The target is a PDZ domain-containing protein from Polyangiaceae.

Target sequence: MSDVGSARRAKDELKAKISGEPWCVGIGVEREDGVGFIVRVSIRSGGADAARAVIPARIGGVLIKVIENDP

Starting nanobody, numbered sequentially along the chain: EVQLVESGGGVVQPGGSLRLSCAASGFTFSDYTTYWYRQAAGIERELIAYITSGGSTVYVDSVKGRFTISRDNSENTMYLQMNSLRAEDTGLYYCARRYRVIFVGGGHGTYEDHWGQGTLVTVSS

Predicted structure:
Amino acid sequence: MSDVGSARRAKDELKAKISGEPWCVGIGVEREDGVGFIVRVSIRSGGADAARAVIPARIGGVLIKVIENDP
Amino acid sequence: EVQLVESGGGVVQPGGSLRLSCAASGFTFSDYTTYWYRQAAGIERELIAYITSGGSTVYVDSVKGRFTISRDNSENTMYLQMNSLRAEDTGLYYCARRYRVIFVGGGHGTYEDHWGQGTLVTVSS
Repeated sequence: MSDVGSARRAKDELKAKISGEPWCVGIGVEREDGVGFIVRVSIRSGGADAARAVIPARIGGVLIKVIENDP
Repeated sequence: EVQLVESGGGVVQPGGSLRLSCAASGFTFSDYTTYWYRQAAGIERELIAYITSGGSTVYVDSVKGRFTISRDNSENTMYLQMNSLRAEDTGLYYCARRYRVIFVGGGHGTYEDHWGQGTLVTVSS
């Protein structure tokens, strides 16, 4: 399972890459049942294709989860 | 691990007021859009109101001006203040956390819903 330290490092790396993008709302570390700590990215409506093009599946073994949270 | 627990339902007369609470555990309310729904007997759940991660509030027309959604981040609790209650407001009230998963890892997207068990509101003379 991914630990919180690895997830925080993955979050910081991803934040440096995408936090300036207009579709990026927020980036955080969360616990996912059966997985451990992950990086969760919140995006605006319409940002799915752009996010998919840039955000890797994993960073340093840490799973990345992208959600569209706000309507 | 994610849990939502509604409380504050009860029996009130038309014109009365109730305040519903939705206590969350396993997540931080302010990171998510969260919702109030209600379900009357014999019909599907209907959206009433939501509060976005940024704090913006939205109401359906039938409750606008009578209901107020709010959030207390220090208590990790969402509220629904219901005023000027009508018989038509009777139902089981649910809070929910809902969002679309665009992708996780290499997988395809889906929807994730987390619901409370509901609290009953009865508006009756």

All structures and changes in binding described here are computed predictions, and none has been checked by measurement.

Variant 1 makes the edit Gly109Asp in the binder's CDR3, and the modelled interface improves over the starting design. Glycine has no lasting contact with the target, whereas aspartate forms a salt bridge with target Arg52, on a helix. Nearby contacts also shift: binder Ile102 trades a backbone hydrogen bond to that arginine for packing against it, and binder Val104 reaches target Ile55. The new charge pair is the likeliest source of the gain. This variant becomes the reference, the running best on which edits are made and judged.

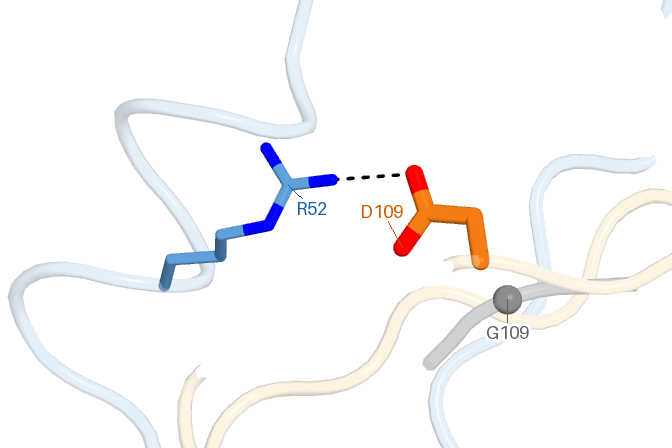
Gly109Asp beside target Arg52, with the old residue in gray, the new side chain in orange and the target residue in blue. Dashes in these pictures mark polar contacts in a single prediction; the text counts only contacts that most of the models share.

Variant 2, Arg100Lys in CDR3, leaves predicted binding about the same. Lysine keeps the main-chain hydrogen bond with target Glu68, but rests against that residue without arginine's salt bridge. It also avoids arginine's close approach to the like-charged target Arg52, so the loss and the relief may cancel. The reference keeps Arg100.

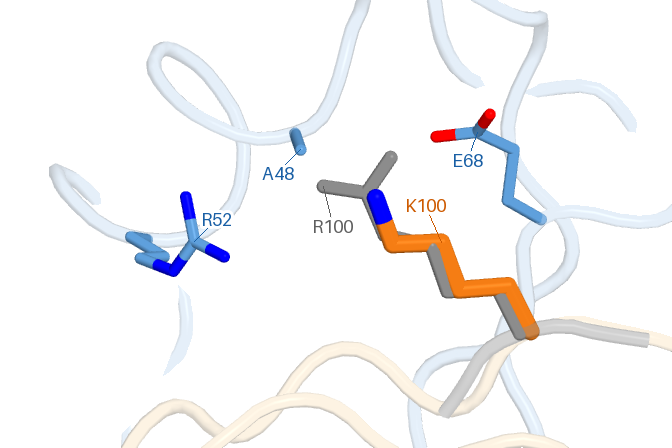
Arg100Lys with target Ala48, Arg52 and Glu68.

Variant 3 combines Val104Asp and Glu112Phe in CDR3 and is a far poorer predicted binder. In the reference, Val104 lies against target Arg52, Ile55 and Ala57, while Glu112 forms a salt bridge with target Lys65. The variant cannot be placed reliably on the target, so its contacts are unknown. Putting a charge on a largely nonpolar patch and removing a charge pair could both be costly. Neither edit is kept.

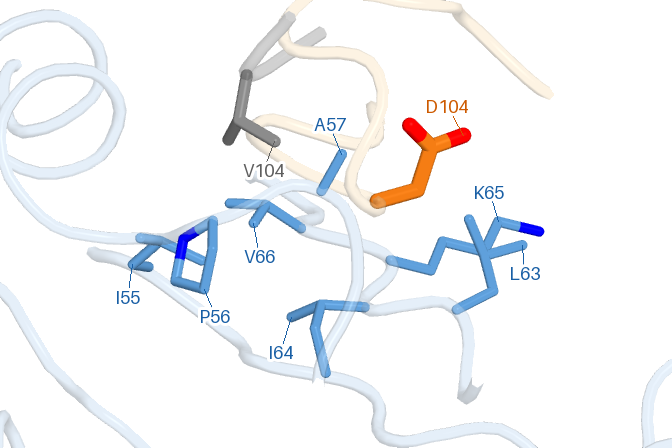
Val104Asp, overlaid on the reference pose, with target residues including Ile55, Ala57 and Lys65.

With Arg98Ile and Phe103Asp, both in CDR3, variant 4 is a better predicted binder. Binder Arg98 only grazes target Asn69, and isoleucine makes no persistent contact. Position 103 hydrogen-bonds to target Arg52 through its backbone both before and after. These contacts do not explain the gain, and neither edit can be credited alone. Both enter the reference.

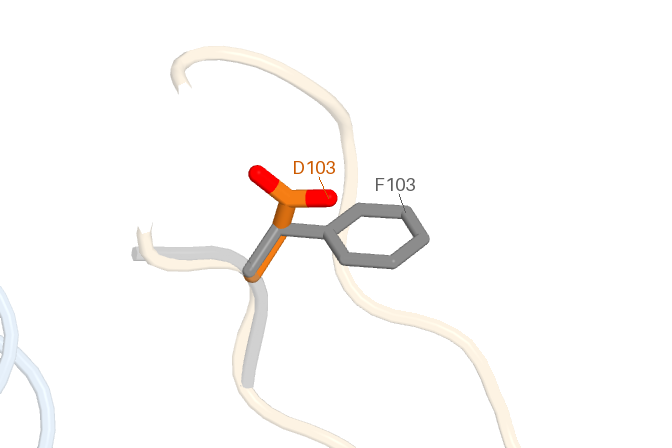
Phe103Asp, with no target residue near enough to be drawn.

Variant 5 pairs Asp31Glu in CDR1 with Glu112Trp in CDR3, and the modelled interface deteriorates. The longer acid at 31 retains the salt bridge with target Arg40 and no longer crowds target Glu30. Tryptophan at 112 finds no stable partner, giving up the salt bridge with target Lys65 along with an unfavorable proximity to target Glu32. The lost bridge is a plausible cause, though the edits are not separated. The reference stands.

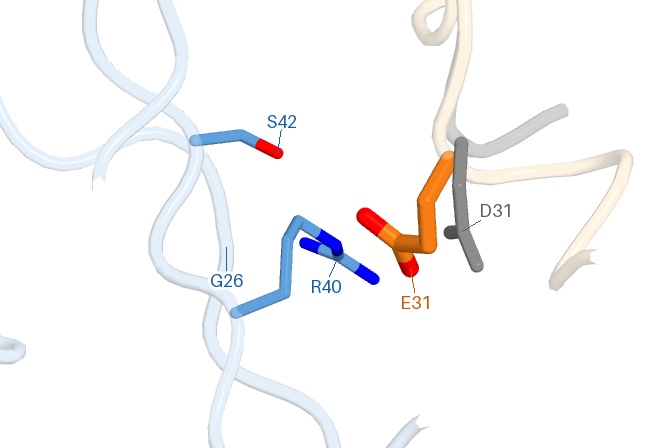
Asp31Glu with target Gly26, Arg40 and Ser42.

Tyr32Leu, in CDR1, makes variant 6 a poorer predicted binder. The tyrosine hydrogen-bonds to target Glu30 and lies against both it and target Ile67, two strand residues. Leucine has neither hydroxyl nor ring, and touches only target Asn69. Binder Arg97 picks up a salt bridge with target Glu30, but this apparently does not compensate. Tyr32 stays.

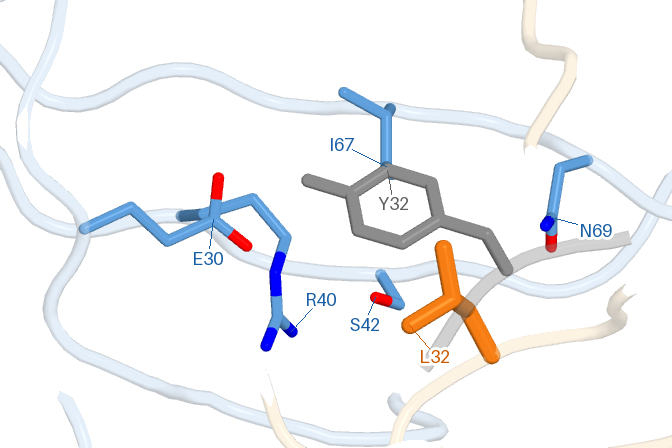
Tyr32Leu with target Glu30, Arg40, Ser42, Ile67 and Asn69.

In variant 7, the CDR3 edits Tyr99Ile and Asp109Gly cause the modelled interface to deteriorate. Isoleucine covers target Ile67 and Asn69, as tyrosine does. Glycine loses the salt bridge with target Arg52, which now takes a hydrogen bond from the backbone of binder Gly107. Because this undoes the gain of variant 1, the missing aspartate probably contributes, although a cost from isoleucine cannot be excluded. Both edits are dropped.

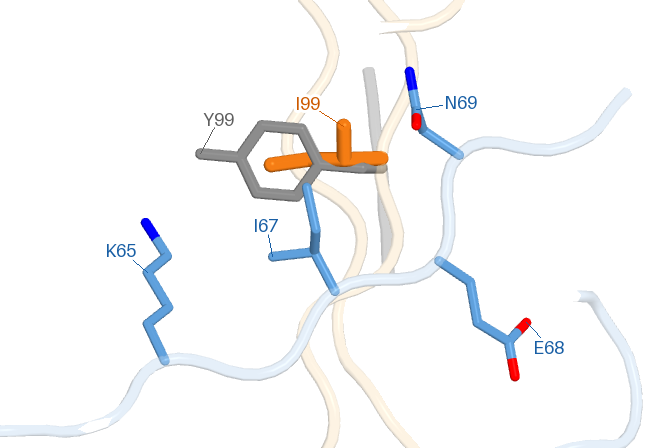
Tyr99Ile with target Lys65, Ile67, Glu68 and Asn69.

Variant 8 carries Tyr32Phe in CDR1 and Ile102Val in CDR3 and is a poorer predicted binder. Phenylalanine still meets target Ile67 and adds target Arg40, but cannot hydrogen-bond to target Glu30. Valine preserves the main-chain pairing with target Val66 and most of the packing, but no longer reaches target Glu68. Either small truncation could account for the decline, and neither is adopted.

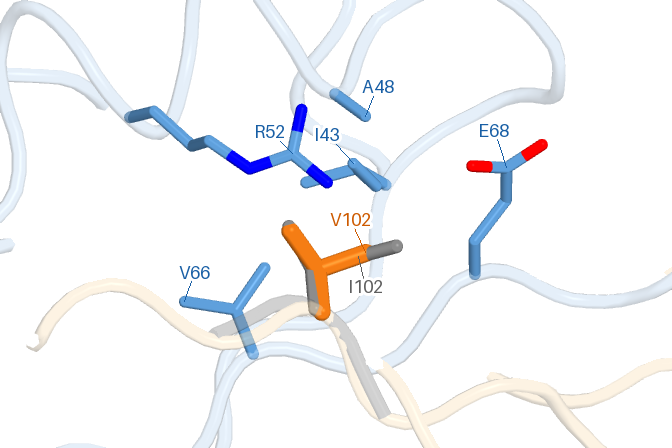
Ile102Val with target Ile43, Ala48, Arg52, Val66 and Glu68.

Variant 9 has the single CDR1 edit Tyr35Ile, and the modelled interface deteriorates sharply. Tyrosine merely brushes target Pro71, and isoleucine has no lasting contact, a difference too small to explain the result. The ring may instead help support the binder's own loops. The reference retains Tyr35.

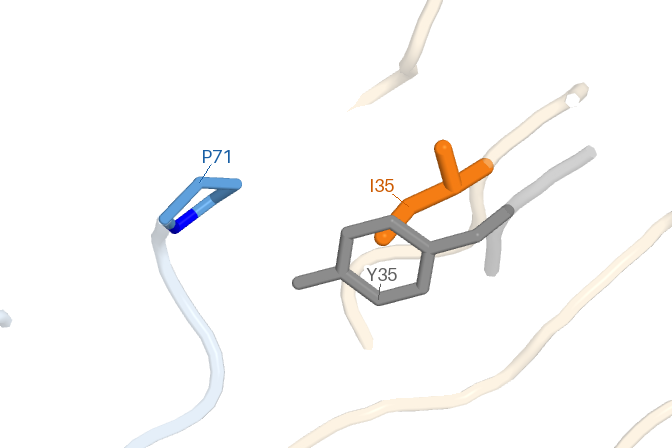
Tyr35Ile with target Pro71.

Ile102Trp and Asp109Gln, both in CDR3, make variant 10 a much poorer predicted binder. No dependable bound arrangement emerges. In the reference, Ile102 fits among target Ala48, Arg52, Val66 and Glu68, between helix and strand, where tryptophan may be too bulky. Glutamine also removes the charge that pairs with target Arg52. The two effects cannot be disentangled, and both edits are discarded.

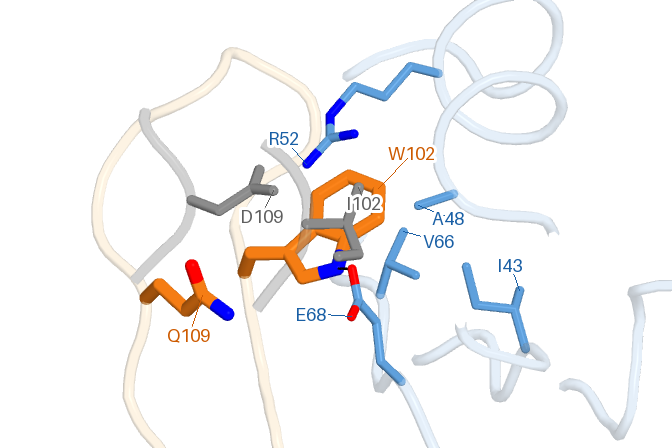
Ile102Trp and Asp109Gln with target Ile43, Ala48, Arg52, Val66 and Glu68.

Variant 11 applies Arg100Lys to the current reference, and the modelled interface is essentially unchanged in quality. The backbone bond and packing with target Glu68 survive, while the salt bridge to it and the closeness to target Arg52 both disappear, echoing variant 2. Arginine remains in place.

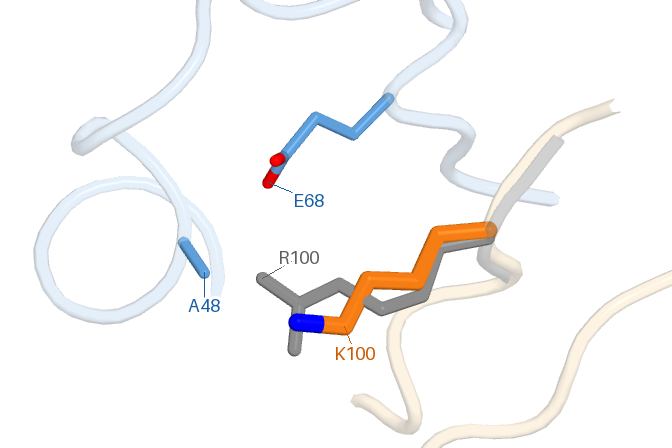
Arg100Lys with target Ala48 and Glu68.

Variant 12, Thr33Asn in CDR1, is a poorer predicted binder. Threonine hydrogen-bonds to the backbone of target Asn69 and sits against target Pro71. Asparagine keeps that bond and adds others to target Asn69 and Asp70, but leaves the proline. The extra polar contacts may not repay the lost packing and the cost of stripping water from an amide. Thr33 is retained.

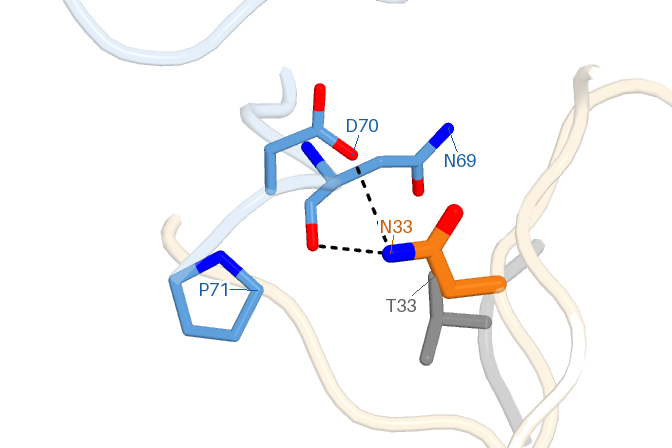
Thr33Asn with target Asn69, Asp70 and Pro71.

With Arg100Gln in variant 13, the modelled interface deteriorates severely. The reference arginine engages target Glu68 through backbone, packing and charge, while the glutamine variant has no trustworthy placement to inspect. Since lysine is tolerated without a defined salt bridge, the comparison suggests that positive charge here matters more than one exact pairing. The edit is not carried forward.

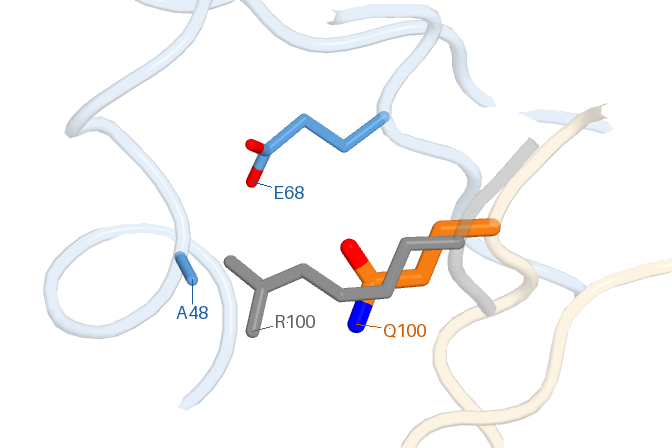
Arg100Gln, overlaid on the reference pose, with target Ala48 and Glu68.

Variant 14 joins Phe29Leu in CDR1 with Tyr99Leu in CDR3, and the modelled interface improves. Position 29 has no stable target contact in either form, and Leu99 covers target Ile67 and Asn69 just as tyrosine does. The differences lie nearby. Target Asn69 gains packing from binder Tyr32 and hydrogen bonds with binder Tyr35 and the backbone of binder Ile98, while losing its bond to binder Asp31. Binder Thr33 also leaves target Pro71. The loops may settle more closely around target Asn69, though which edit permits this is unresolved. This variant becomes the reference.

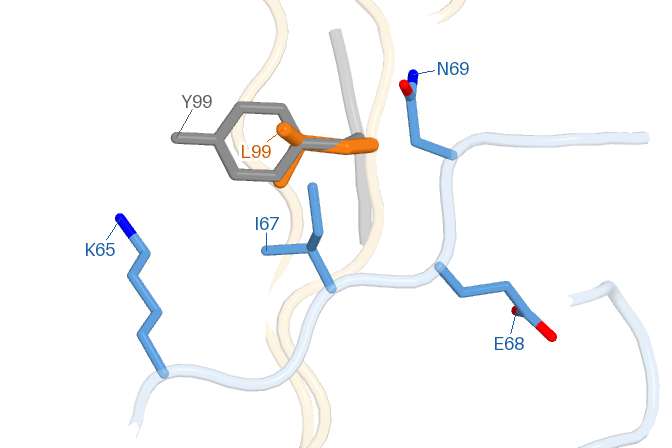
Tyr99Leu with target Lys65, Ile67, Glu68 and Asn69.

On this new background, Tyr32Leu makes variant 15 a far poorer predicted binder. Leucine maintains contact with target Ile67 and Asn69 but loses both the hydrogen bond and the packing with target Glu30. Binder Ile102 also slips away from target Glu68. Nonpolar contact alone appears insufficient at position 32, and the reference is unchanged.

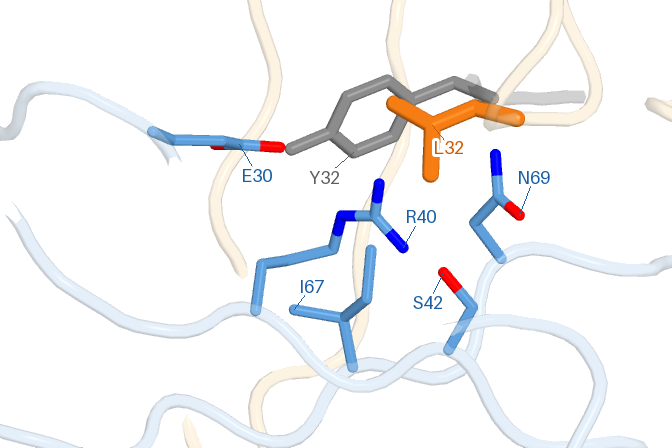
Tyr32Leu among target Glu30, Arg40, Ser42, Ile67 and Asn69.

Variant 16 carries Tyr32Phe alone, and the modelled interface deteriorates. The ring lies against target Arg40, Ile67 and Asn69, but contact with target Glu30 is gone. Binder Ile98 loses its bond to target Asn69, and binder Ile102 its packing with target Glu68. This edit isolates the value of the hydroxyl, and the milder decline than with leucine suggests that the ring helps too. Tyrosine is kept.

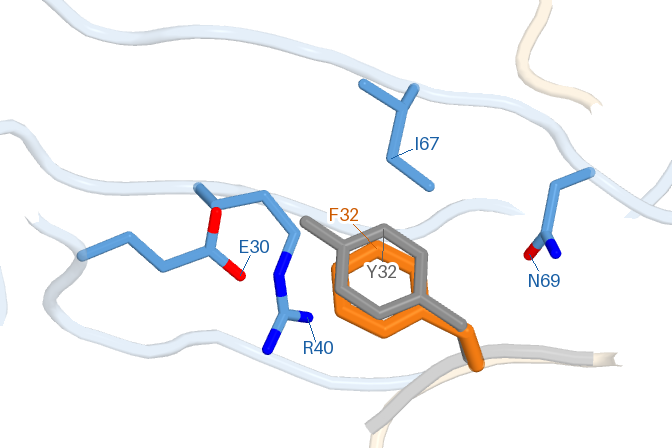
Tyr32Phe with target Glu30, Arg40, Ile67 and Asn69.

Arg100Lys recurs in variant 17, which is about as good a predicted binder as the reference. Lysine again holds the main-chain bond to target Glu68, exchanges the salt bridge for packing and stays clear of target Arg52. The reference continues with arginine.

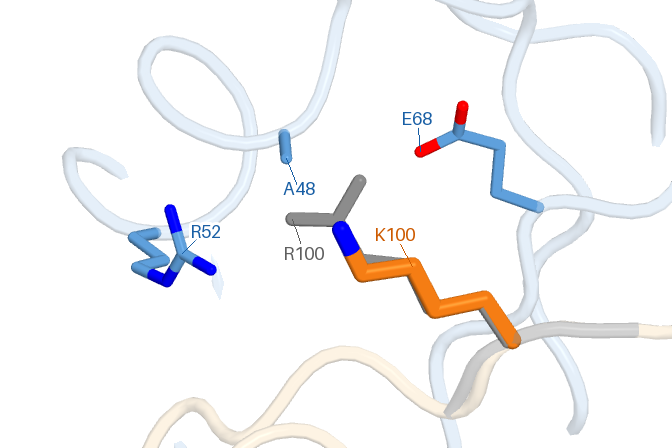
Arg100Lys near target Ala48, Arg52 and Glu68.

Variant 18 combines Tyr32Leu in CDR1 with Ile98Arg in CDR3, and the modelled interface deteriorates greatly. Leucine touches target Arg40, Ile67 and Asn69 but abandons Glu30. Arginine at 98 lacks isoleucine's backbone bond to target Asn69 and only skims that residue and target Glu68. Tyr32Leu alone already causes a large decline, so the effect of Ile98Arg is unclear. Neither edit is kept.

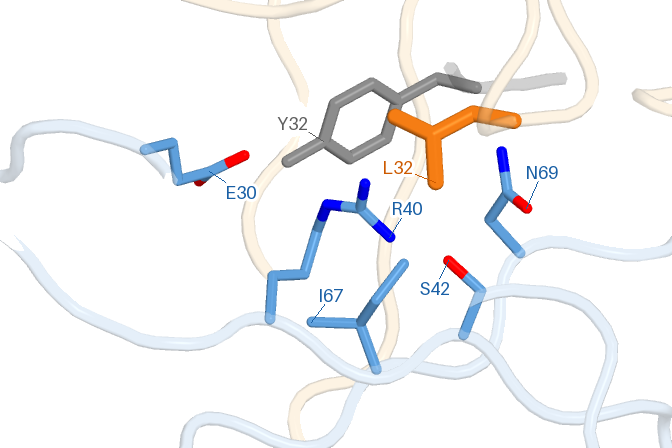
Tyr32Leu alongside target Glu30, Arg40, Ser42, Ile67 and Asn69.

The best design overall is variant 14, which carries Phe29Leu, Arg98Ile, Tyr99Leu, Phe103Asp and Gly109Asp. It is a far better predicted binder than the start, and its interface is modelled with confidence.

Final sequence: EVQLVESGGGVVQPGGSLRLSCAASGFTLSDYTTYWYRQAAGIERELIAYITSGGSTVYVDSVKGRFTISRDNSENTMYLQMNSLRAEDTGLYYCARILRVIDVGGGHDTYEDHWGQGTLVTVSS

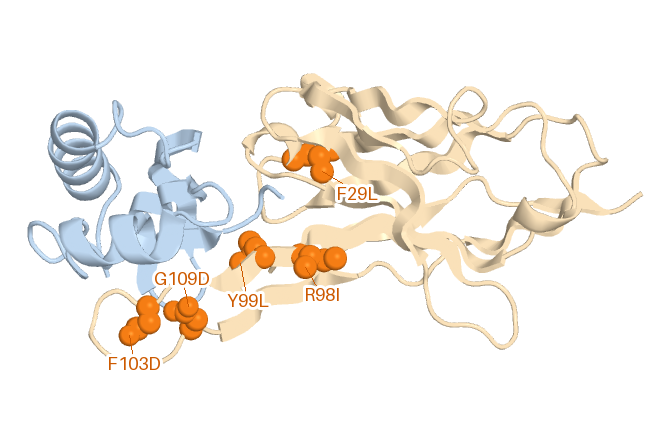
The whole final complex, with the target in pale blue, the binder in pale orange and side chains that differ from the start as orange spheres.

Against this target, the predictions favor a CDR3 whose backbone, at positions 100 and 102, pairs with the target strand at Glu68 and Val66. Binder position 100 does best with a positive side chain, either arginine or lysine. Moderately sized nonpolar residues supply the packing: binder Leu99 on target Ile67 and Asn69, binder Ile102 between helix and strand, and binder Val104 on target Ile55 and Ala57. Binder acids at 31, 109 and 112 meet target Arg40, Arg52 and Lys65 respectively, with the clearest evidence for Asp109. In CDR1, the predictions favor Tyr32, whose hydroxyl reaches target Glu30, and Thr33 and Tyr35 beside the target loop from Asn69 to Pro71.

The single edits they disfavor in the binder are leucine or phenylalanine at 32, asparagine at 33, isoleucine at 35 and neutral glutamine at 100. Resizing Ile102, placing an acid at 104 and replacing Glu112 with an aromatic residue also look unfavorable, although that evidence comes only from paired edits.